# Mutations in a minibinder against a PaaI family thioesterase

The target is a PaaI family thioesterase from Phenylobacterium sp.

Target sequence: MSDGEDQRPEPPVGFLEAPNRGPFMLHNGPMFQNLDNPAAPRQAFFALQRHANTMGLVHGGMLSAFMDTVLAQAVQKVTLRAGVTVHLSVDYLDAARPDHWVIGEGRVTRETRDVVFAEGDAWCGDRHVARATGLFKMMRRRPLDDAVTP

Starting binder sequence: GKALRIVIEFNGKKAVIYSEKALDKFLKKMEEEAEKMKPGDVVTVNYFIEKAGDDDEEYLNNPEPVPADPEKVSEIEKKILEIVRKAKERAR

A model of the two together, with the target as the first chain:
């Protein structure tokens, strides 16, 4: 179950473990979040061997899933609404490696009534490893019956 | 809306919260449960915080609604997550 979780170091200062956001993020997490700046919220995960591709680097698909979550959080913080991703573009600028924290930051760039534009970046140590842009369609208010499960 | 709807589920106990008083009461109950956690216990949390709908009569009937302010939202989330962190530490 716990693939190296006993070896995970403390999260970066100011980060707290994020709540359960569904089976995909639970399987690939835990995720951590820093909520000090709601206009540019941050998330982090500790990269493990299970996140790696055949070259031993963090898989591009994992970075894309991470950036999706980072941007979605920024959208939720600004709008206080749930949304769904309708477009995500990720540039993989440098390698991220296992046994390192990967930190992402997102921000809203444009809000309309039903569509929100966001962008974000991720770092592994001092290296800028990813840049993303995204387009989110805002949902109607979440039904109470579905409120506590992904 | 100008106010929040806060939904928290902690260890199977769910609350839908529209007021500061109800929020404080539920957070206190979470803290009390966290203090009782034992090694091997499972800790679960999920929550969402969103603007209350214009037709949510519940917040209109409360004298102290929770304001829909990003800094307030961040403060609430930090409180929830810190309680969860302490609970997980005791359950470890």
């Amino acid at each position: 179950m716990s693939d190296g979780e006993d070896q995970r170091p403390e999260p970066p200062v100011g980060f707290l473990e994020a709540p359960n956001r569904g089976p995909f993020m639970l399987h690939n997490g835990p995720m951590f979040q820093n909520l000090d700046n709601p206009a540019a919220p941050r998330q982090a995960f500790f990269a493990l061997q299970r996140h790696a591709n055949t070259m031993g680097l963090v898989h591009g698909g994992m970075l894309s899933a991470f950036m999706d979550t980072v941007l979605a959080q920024a959208v939720q913080k600004v709008t206080l609404r749930a949304g769904v991703t309708v477009h995500l573009s990720v540039d993989y600028l440098d390698a991220a490696r296992p046994d390192h924290w990967v930190i992402g930051e997102g921000r809203v760039t444009r809000e309309t009534r039903d569509v929100v534009f966001a962008e974000g970046d991720a770092w592994c140590g001092d290296r800028h490893v990813a840049r993303a842009t995204g387009l989110f369609k805002m949902m109607r208010r979440r039904p109470l019956d579905d409120a506590v499960t992904p | 809306g100008k106010a929040l709807r806060i939904v928290i589920e902690f260890n199977g106990k769910k609350a839908v919260i529209y007021s500061e008083k109800a929020l404080d009461k539920f957070l206190k109950k979470m803290e009390e449960e966290a203090e009782k956690m034992k090694p091997g216990d499972v800790v679960t949390v999920n929550y969402f915080i969103e603007k209350a709908g214009d037709d949510d009569e519940e917040y209109l009937n409360n004298p102290e609604p929770v304001p829909a302010d990003p800094e307030k939202v961040s403060e609430i989330e930090k409180k929830i997550l810190e309680i969860v962190r302490k609970a997980k530490e005791r359950a470890r």

Every structure here is computed, and every binding outcome is inferred from those structures rather than measured.

1. The first candidate carries Gly53→Asp, and its predicted binding holds about level. The binder's loop residue Gly53 only grazes target Arg141, and aspartate likewise only brushes Arg140 and Arg141. The charges are complementary, but no salt bridge appears, which may be why little changes. The starting design remains the incumbent, the best design so far and the one on which the next candidate is built.

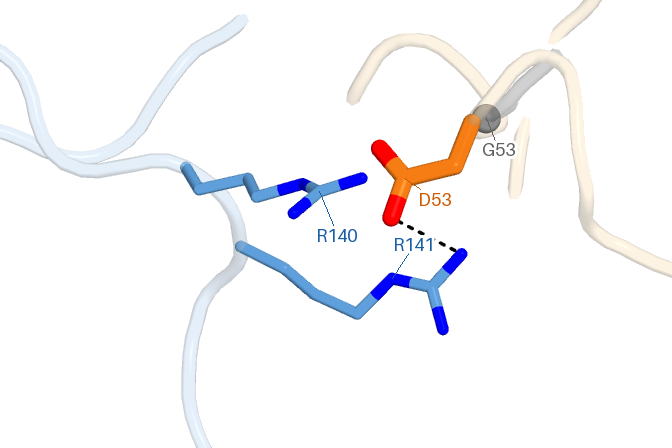
Gly53→Asp beside target Arg140 and Arg141, with the old side chain in gray, the new one in orange and target residues in blue. These views use one predicted model apiece and draw its polar contacts as dashes; the text goes by what most predictions agree on, which may be fewer bonds.

2. The Glu77→Tyr + Lys78→Arg form of the binder is predicted to grip the target far less tightly. In the incumbent, both residues lie on the third helix and rest against target Leu35, with Glu77 forming a salt bridge to the target's Lys77 and Lys78 another to its Asp36. The candidate has no reliable bound model and is dropped. Arginine preserves a charge whereas tyrosine removes one, so suspicion falls on position 77, though neither mutation is tested alone.

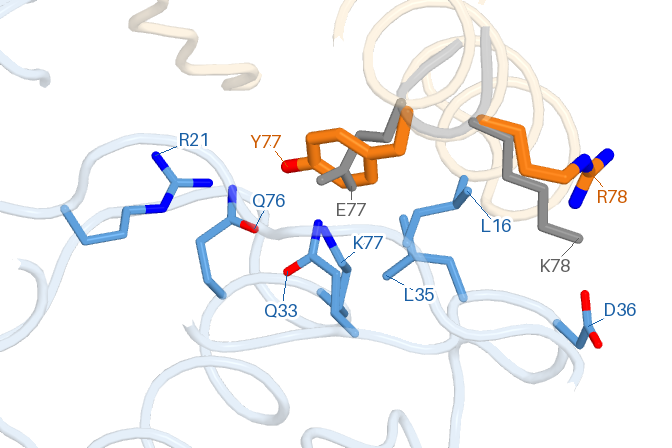
Glu77→Tyr + Lys78→Arg overlaid on the incumbent's pose, with target residues including Leu35, Asp36 and Lys77.

3. In the Glu77→Lys + Leu81→Ile variant, the binder's predicted hold is far weaker. Lysine puts a positive charge where glutamate pairs with the target's Lys77, and isoleucine reshapes a helix side chain that lies against target Leu16 and Gln33. Charge repulsion is a plausible cause, but the binder cannot be placed with enough confidence to show it. The incumbent stays.

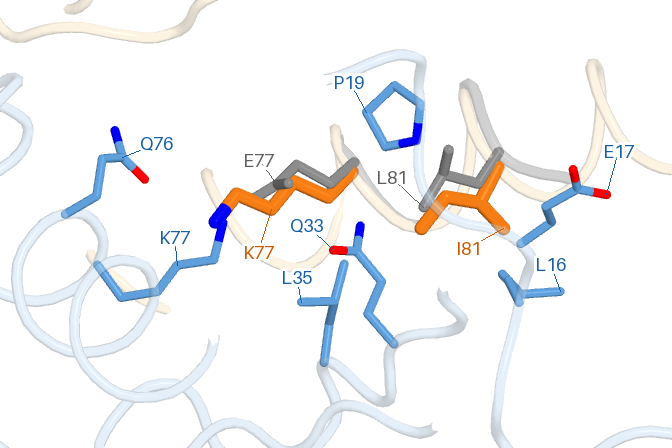
Glu77→Lys + Leu81→Ile overlaid on the incumbent's pose, with target residues including Leu16, Gln33 and Lys77.

4. On this prediction, Phe48→Met + Glu77→Arg would make binding much weaker. On the third strand, Phe48 lies against target Arg142, whereas methionine meets Pro150. Arg77 sits near the target's Lys77, replacing a salt bridge with like charges. The binder shifts, and although its Asp56 gains a salt bridge to target Arg142, Val45 and Asn46 lose their contacts with the target's Pro19, Asn20 and Arg21. Repulsion may drive the displacement, but methionine could contribute. Neither mutation is kept.

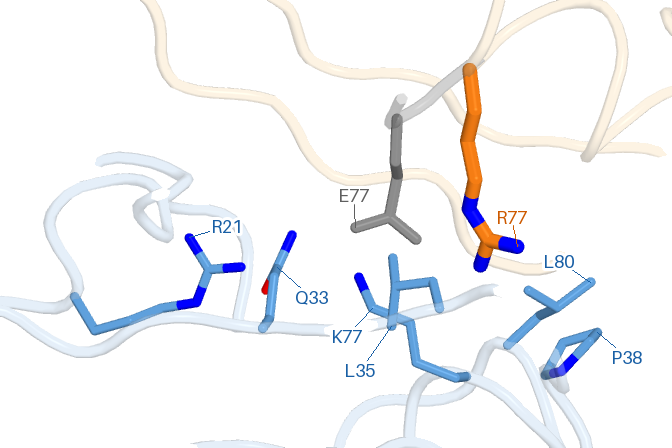
Glu77→Arg with target residues including Gln33, Leu35 and Lys77.

5. Upon Asn46→His + Glu71→Arg + Glu77→Ala, the complex is predicted to form far less readily. In the incumbent, Asn46 hydrogen-bonds to target Arg21, Glu71 leans on Pro38, and Glu77 supplies its salt bridge. The candidate's position on the target is uncertain, and it is set aside. Alanine cannot repel a lysine, so simply losing the acid may be costly, although the other mutations cloud that inference.

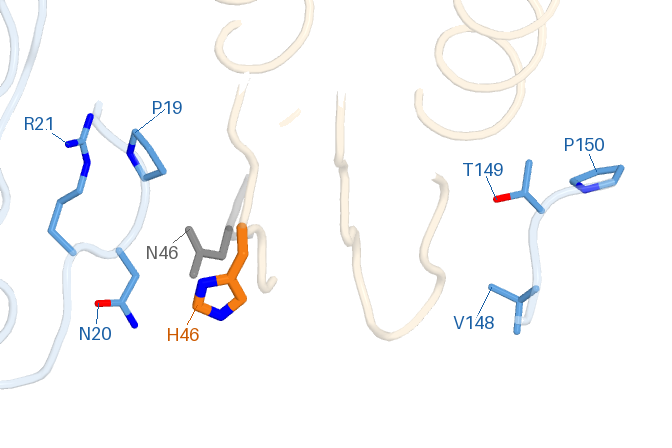
Asn46→His with target residues including Pro19, Asn20 and Arg21.

6. Given Ser74→Glu, predicted binding drops. Ser74, on the third helix, hydrogen-bonds to the backbone of target Leu35, while glutamate makes only glancing contact with Leu35 and Asp36. The binder moves, and its Pro70 comes away from target Pro38. A long, acidic side chain probably fits poorly in this close approach beside an aspartate. Serine stays for the next candidate.

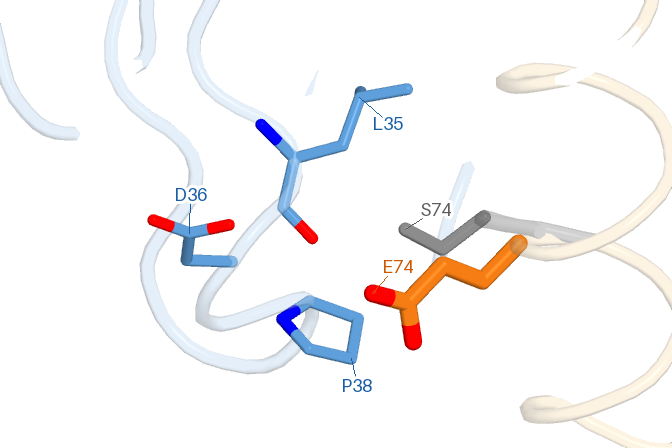
Ser74→Glu beside target Leu35, Asp36 and Pro38.

7. Glu9→Lys + Asp56→Lys + Glu77→Lys is the next combination, and predicted binding worsens sharply. The binder's Glu9, on the first strand, has no lasting target contact, but its loop residue Asp56 pairs with target Arg141 and its Glu77 with target Lys77. Reversing these charges plausibly turns attraction into repulsion at both sites. No dependable pose emerges to confirm this, and the incumbent stands.

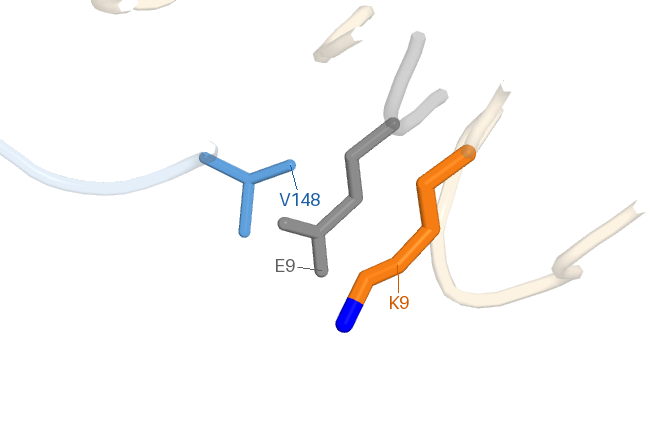
Glu9→Lys overlaid on the incumbent's pose, with target Val148.

8. The Glu82→Leu form is predicted to grip the target more tightly. Glutamate at this position on the third helix scarcely reaches target Leu16, whereas leucine settles against it. The gain probably comes from covering a nonpolar side chain with another, extending the patch begun by the binder's Leu81. This candidate becomes the incumbent.

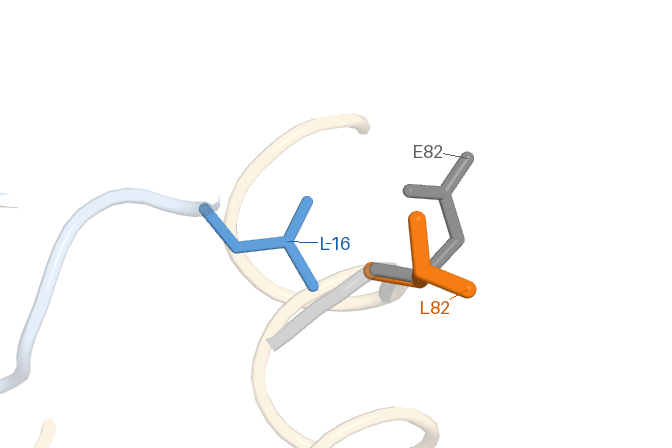
Glu82→Leu beside target Leu16.

9. In the Lys78→Glu + Leu81→Ile variant, the modelled hold is weaker. Position 78 gives up its salt bridge to target Asp36 and its contact with Leu35, lying against Leu16 instead. Ile81 keeps target Leu16 and Gln33 and adds Pro19. Farther off, the binder's Arg5 and Val16 lose target Leu144, and Arg5 loses its hydrogen bond to the Arg142 backbone. The charge reversal is a reasonable suspect, but isoleucine is not cleared, and both are discarded.

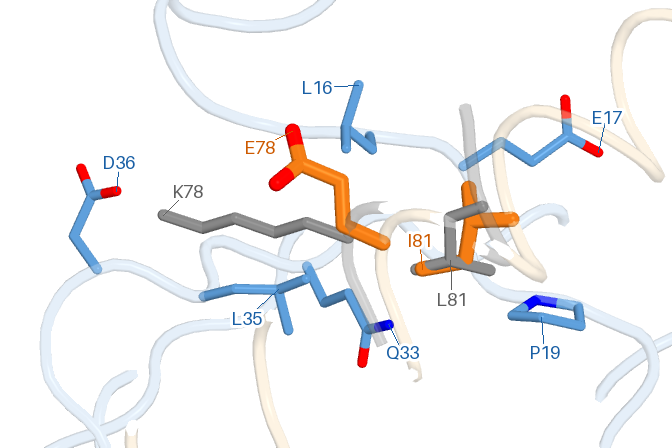
Lys78→Glu + Leu81→Ile with target residues including Leu16, Pro19, Leu35 and Asp36.

10. On this prediction, Leu81→Gln would make binding far weaker. Glutamine still touches target Leu16 and Gln33 and adds hydrogen bonds to the backbone of Leu16 and Glu17, while the binder's Glu77 gains one to Gln33. However, binder Val45 separates from target Pro19, and Lys78 from Leu35. Burying an amide means stripping away its water, and the new bonds apparently fail to repay that cost and the lost packing. Leucine is retained.

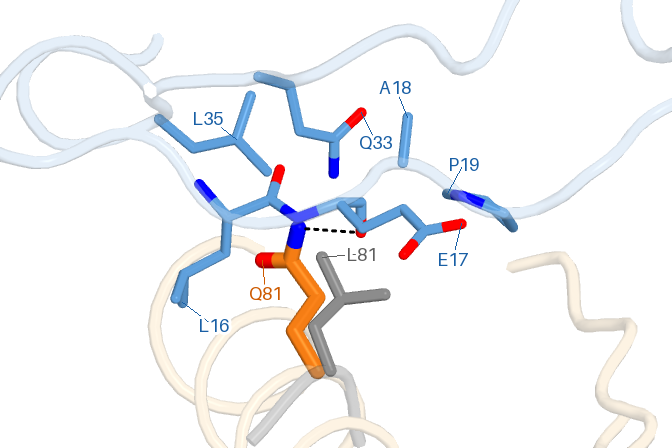
Leu81→Gln with target residues including Leu16, Glu17, Pro19 and Gln33.

11. Upon Arg5→Leu + Tyr47→Arg + Arg85→Ile, the complex is expected to form much less readily. In the incumbent, Arg5 on the first strand contacts the target from Arg141 to Leu144, Tyr47 on the third strand covers Pro19 and hydrogen-bonds to Arg21 and Gln33, and the helix residue Arg85 just reaches Leu16. Arginine at 47 may suit the nonpolar proline ring poorly, but without a trustworthy bound model the cause remains open. The incumbent is unchanged.

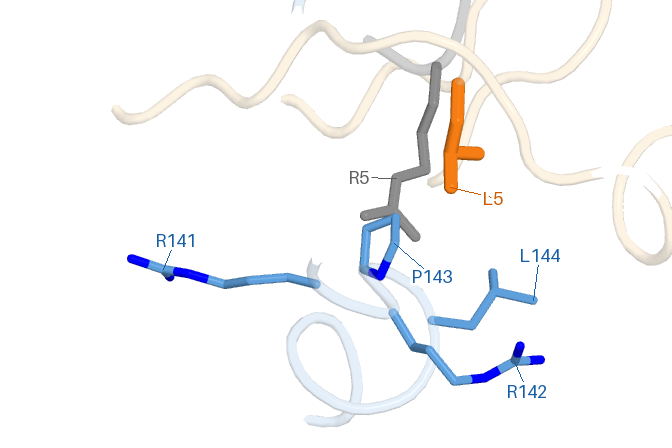
Arg5→Leu beside target Arg141, Arg142, Pro143 and Leu144.

12. Given Pro65→Ala + Ser74→Ala, predicted binding rises. Loop position 65 has no steady target contact before or after. Ala74 trades serine's hydrogen bond for packing against target Leu35 and Pro38. The binder's Pro70 gains target Leu80 and its Glu77 hydrogen-bonds to Gln33, while Asn46 loses its bond to Arg21 and Lys78 no longer packs against Leu35 and Asp36. A small nonpolar group at 74 may seat the helix better, consistent with glutamate's poor showing there, though the loop mutation could also help. Both pass into the new incumbent.

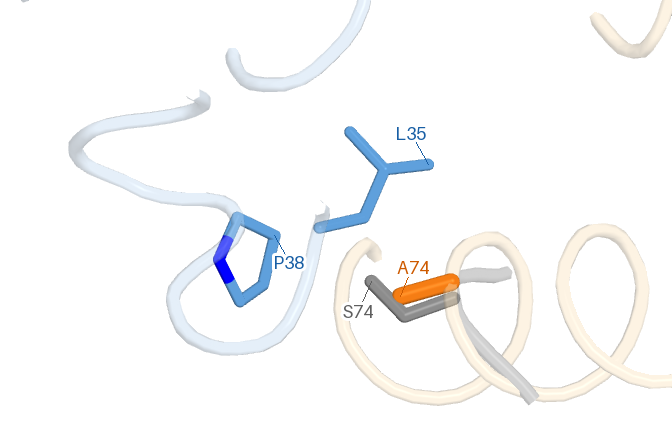
Ser74→Ala beside target Leu35 and Pro38.

13. With Lys14→Arg + Ala68→Leu + Arg85→His, predicted binding worsens greatly. On the second strand, position 14 exchanges contact with target Val148 for a salt bridge to Asp146, and in the loop, Leu68 presses on target Leu80, which alanine hardly reaches. His85, however, loses the contact that arginine now makes with target Leu16. The binder's Pro70 also loses Leu80, perhaps displaced by the larger Leu68, and Arg5 and Val16 lose target Leu144. These losses seem to outweigh the additions, and the candidate is dropped.

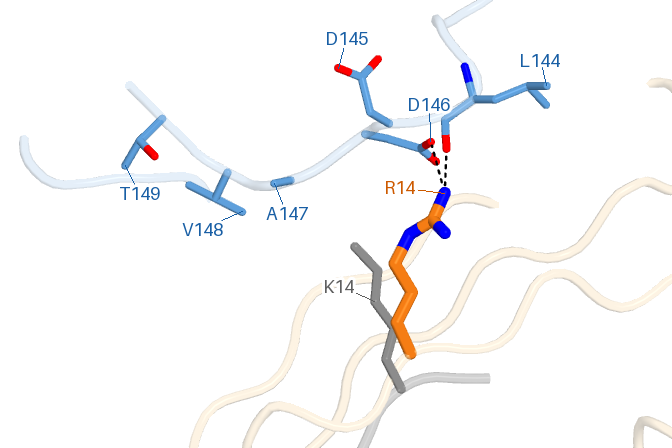
Lys14→Arg with target residues including Leu144, Asp146 and Val148.

14. The Tyr47→Leu + Phe48→Glu + Gly53→Ser form is predicted to grip more tightly. Leu47 rests on target Pro19, as tyrosine does in the incumbent. Phe48 by now only skims target Leu144, Glu48 has no steady partner, and Ser53 grazes Arg141 as glycine does. The binder's Asn46 gains packing and a hydrogen bond with target Asn20, and Lys88 packs against Glu17. Binder Arg5 leaves target Arg141 and Arg142, ending a close approach of like charges. These indirect changes may explain the gain, which cannot be assigned to any one mutation. All three enter the new incumbent.

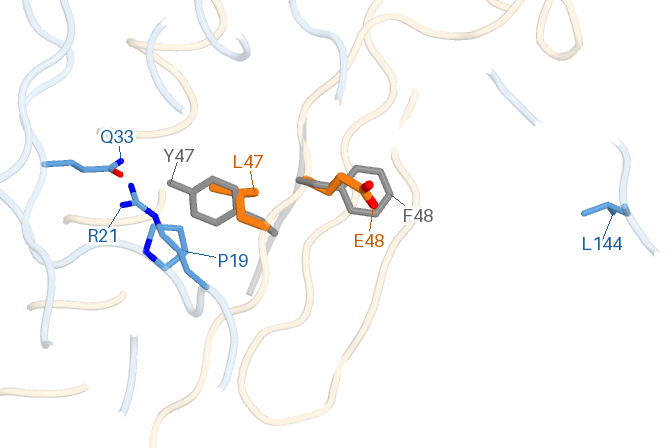
Tyr47→Leu + Phe48→Glu with target Pro19, Arg21, Gln33 and Leu144.

15. In the Leu47→Trp + Glu77→Asp + Leu81→Tyr variant, the predicted hold is far weaker. Trp47 still meets target Pro19. The shorter Asp77 keeps target Leu35 and the salt bridge to Lys77 but loses the hydrogen bond to Gln33. Tyr81 retains target Leu16 but leaves Pro19 and Gln33 for Glu17, bonding to its backbone. The binder shifts, its Val45 losing Pro19 and its Asn46 losing Asn20, despite new links from Arg5 to target Asp145 and from Glu48 to Gln76. The aromatic rings may crowd the region around Pro19, and the shorter acid may add to the cost. The incumbent stays.

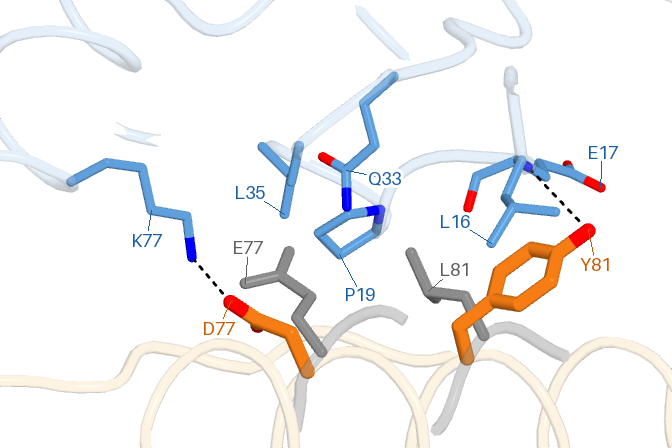
Glu77→Asp + Leu81→Tyr with target residues including Leu16, Glu17, Pro19, Gln33 and Lys77.

Candidate 14 is the best design overall, carrying Tyr47→Leu + Phe48→Glu + Gly53→Ser + Pro65→Ala + Ser74→Ala + Glu82→Leu. Its modelled interface is confident, and its predicted binding is far better than that of the starting design.

Final binder sequence: GKALRIVIEFNGKKAVIYSEKALDKFLKKMEEEAEKMKPGDVVTVNLEIEKASDDDEEYLNNPEAVPADPEKVAEIEKKILLIVRKAKERAR

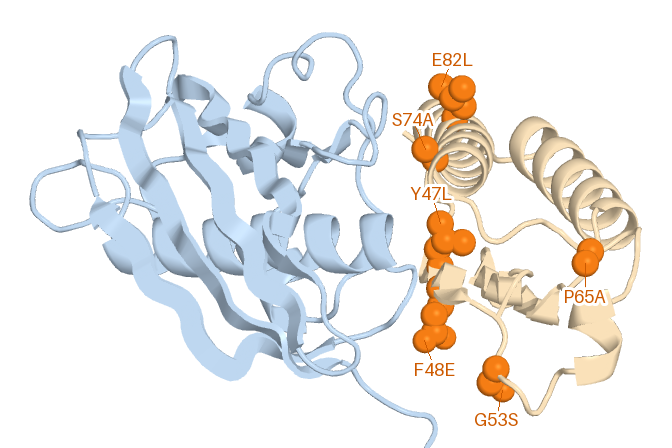
The final complex, with the target in pale blue, the binder in pale orange and side chains that differ from the start as orange spheres.

The predictions favor a binder that meets this target with its third strand and third helix. On the strand, Val45 and Leu47 cover target Pro19, Asn46 bonds to Asn20, and the backbone at positions 45, 49 and 51 hydrogen-bonds to target Asn20, Gln76 and Leu80. On the helix, the models prefer leucines at 81 and 82 against target Leu16, and a small residue at 74 against Leu35 and Pro38, with Pro70 and Val73 covering target Leu80.

Around this nonpolar packing, the favored charges complement the target's. The binder's Glu77 pairs with target Lys77 and bonds to Gln33, its Lys88 pairs with Glu17, and a loop aspartate, Asp55 in the final model, pairs with Arg141. Every candidate that replaces Glu77 fares far worse, though each carries other mutations too.

The predictions argue most directly against glutamine at binder position 81 and glutamate at 74, and more tentatively against a positive charge at 77, an acid at 78, or bulky rings at 47 and 81 together. They give little reason to pursue an extra hydrogen bond or salt bridge at the expense of the packing around the target's Leu16, Pro19 and Leu35.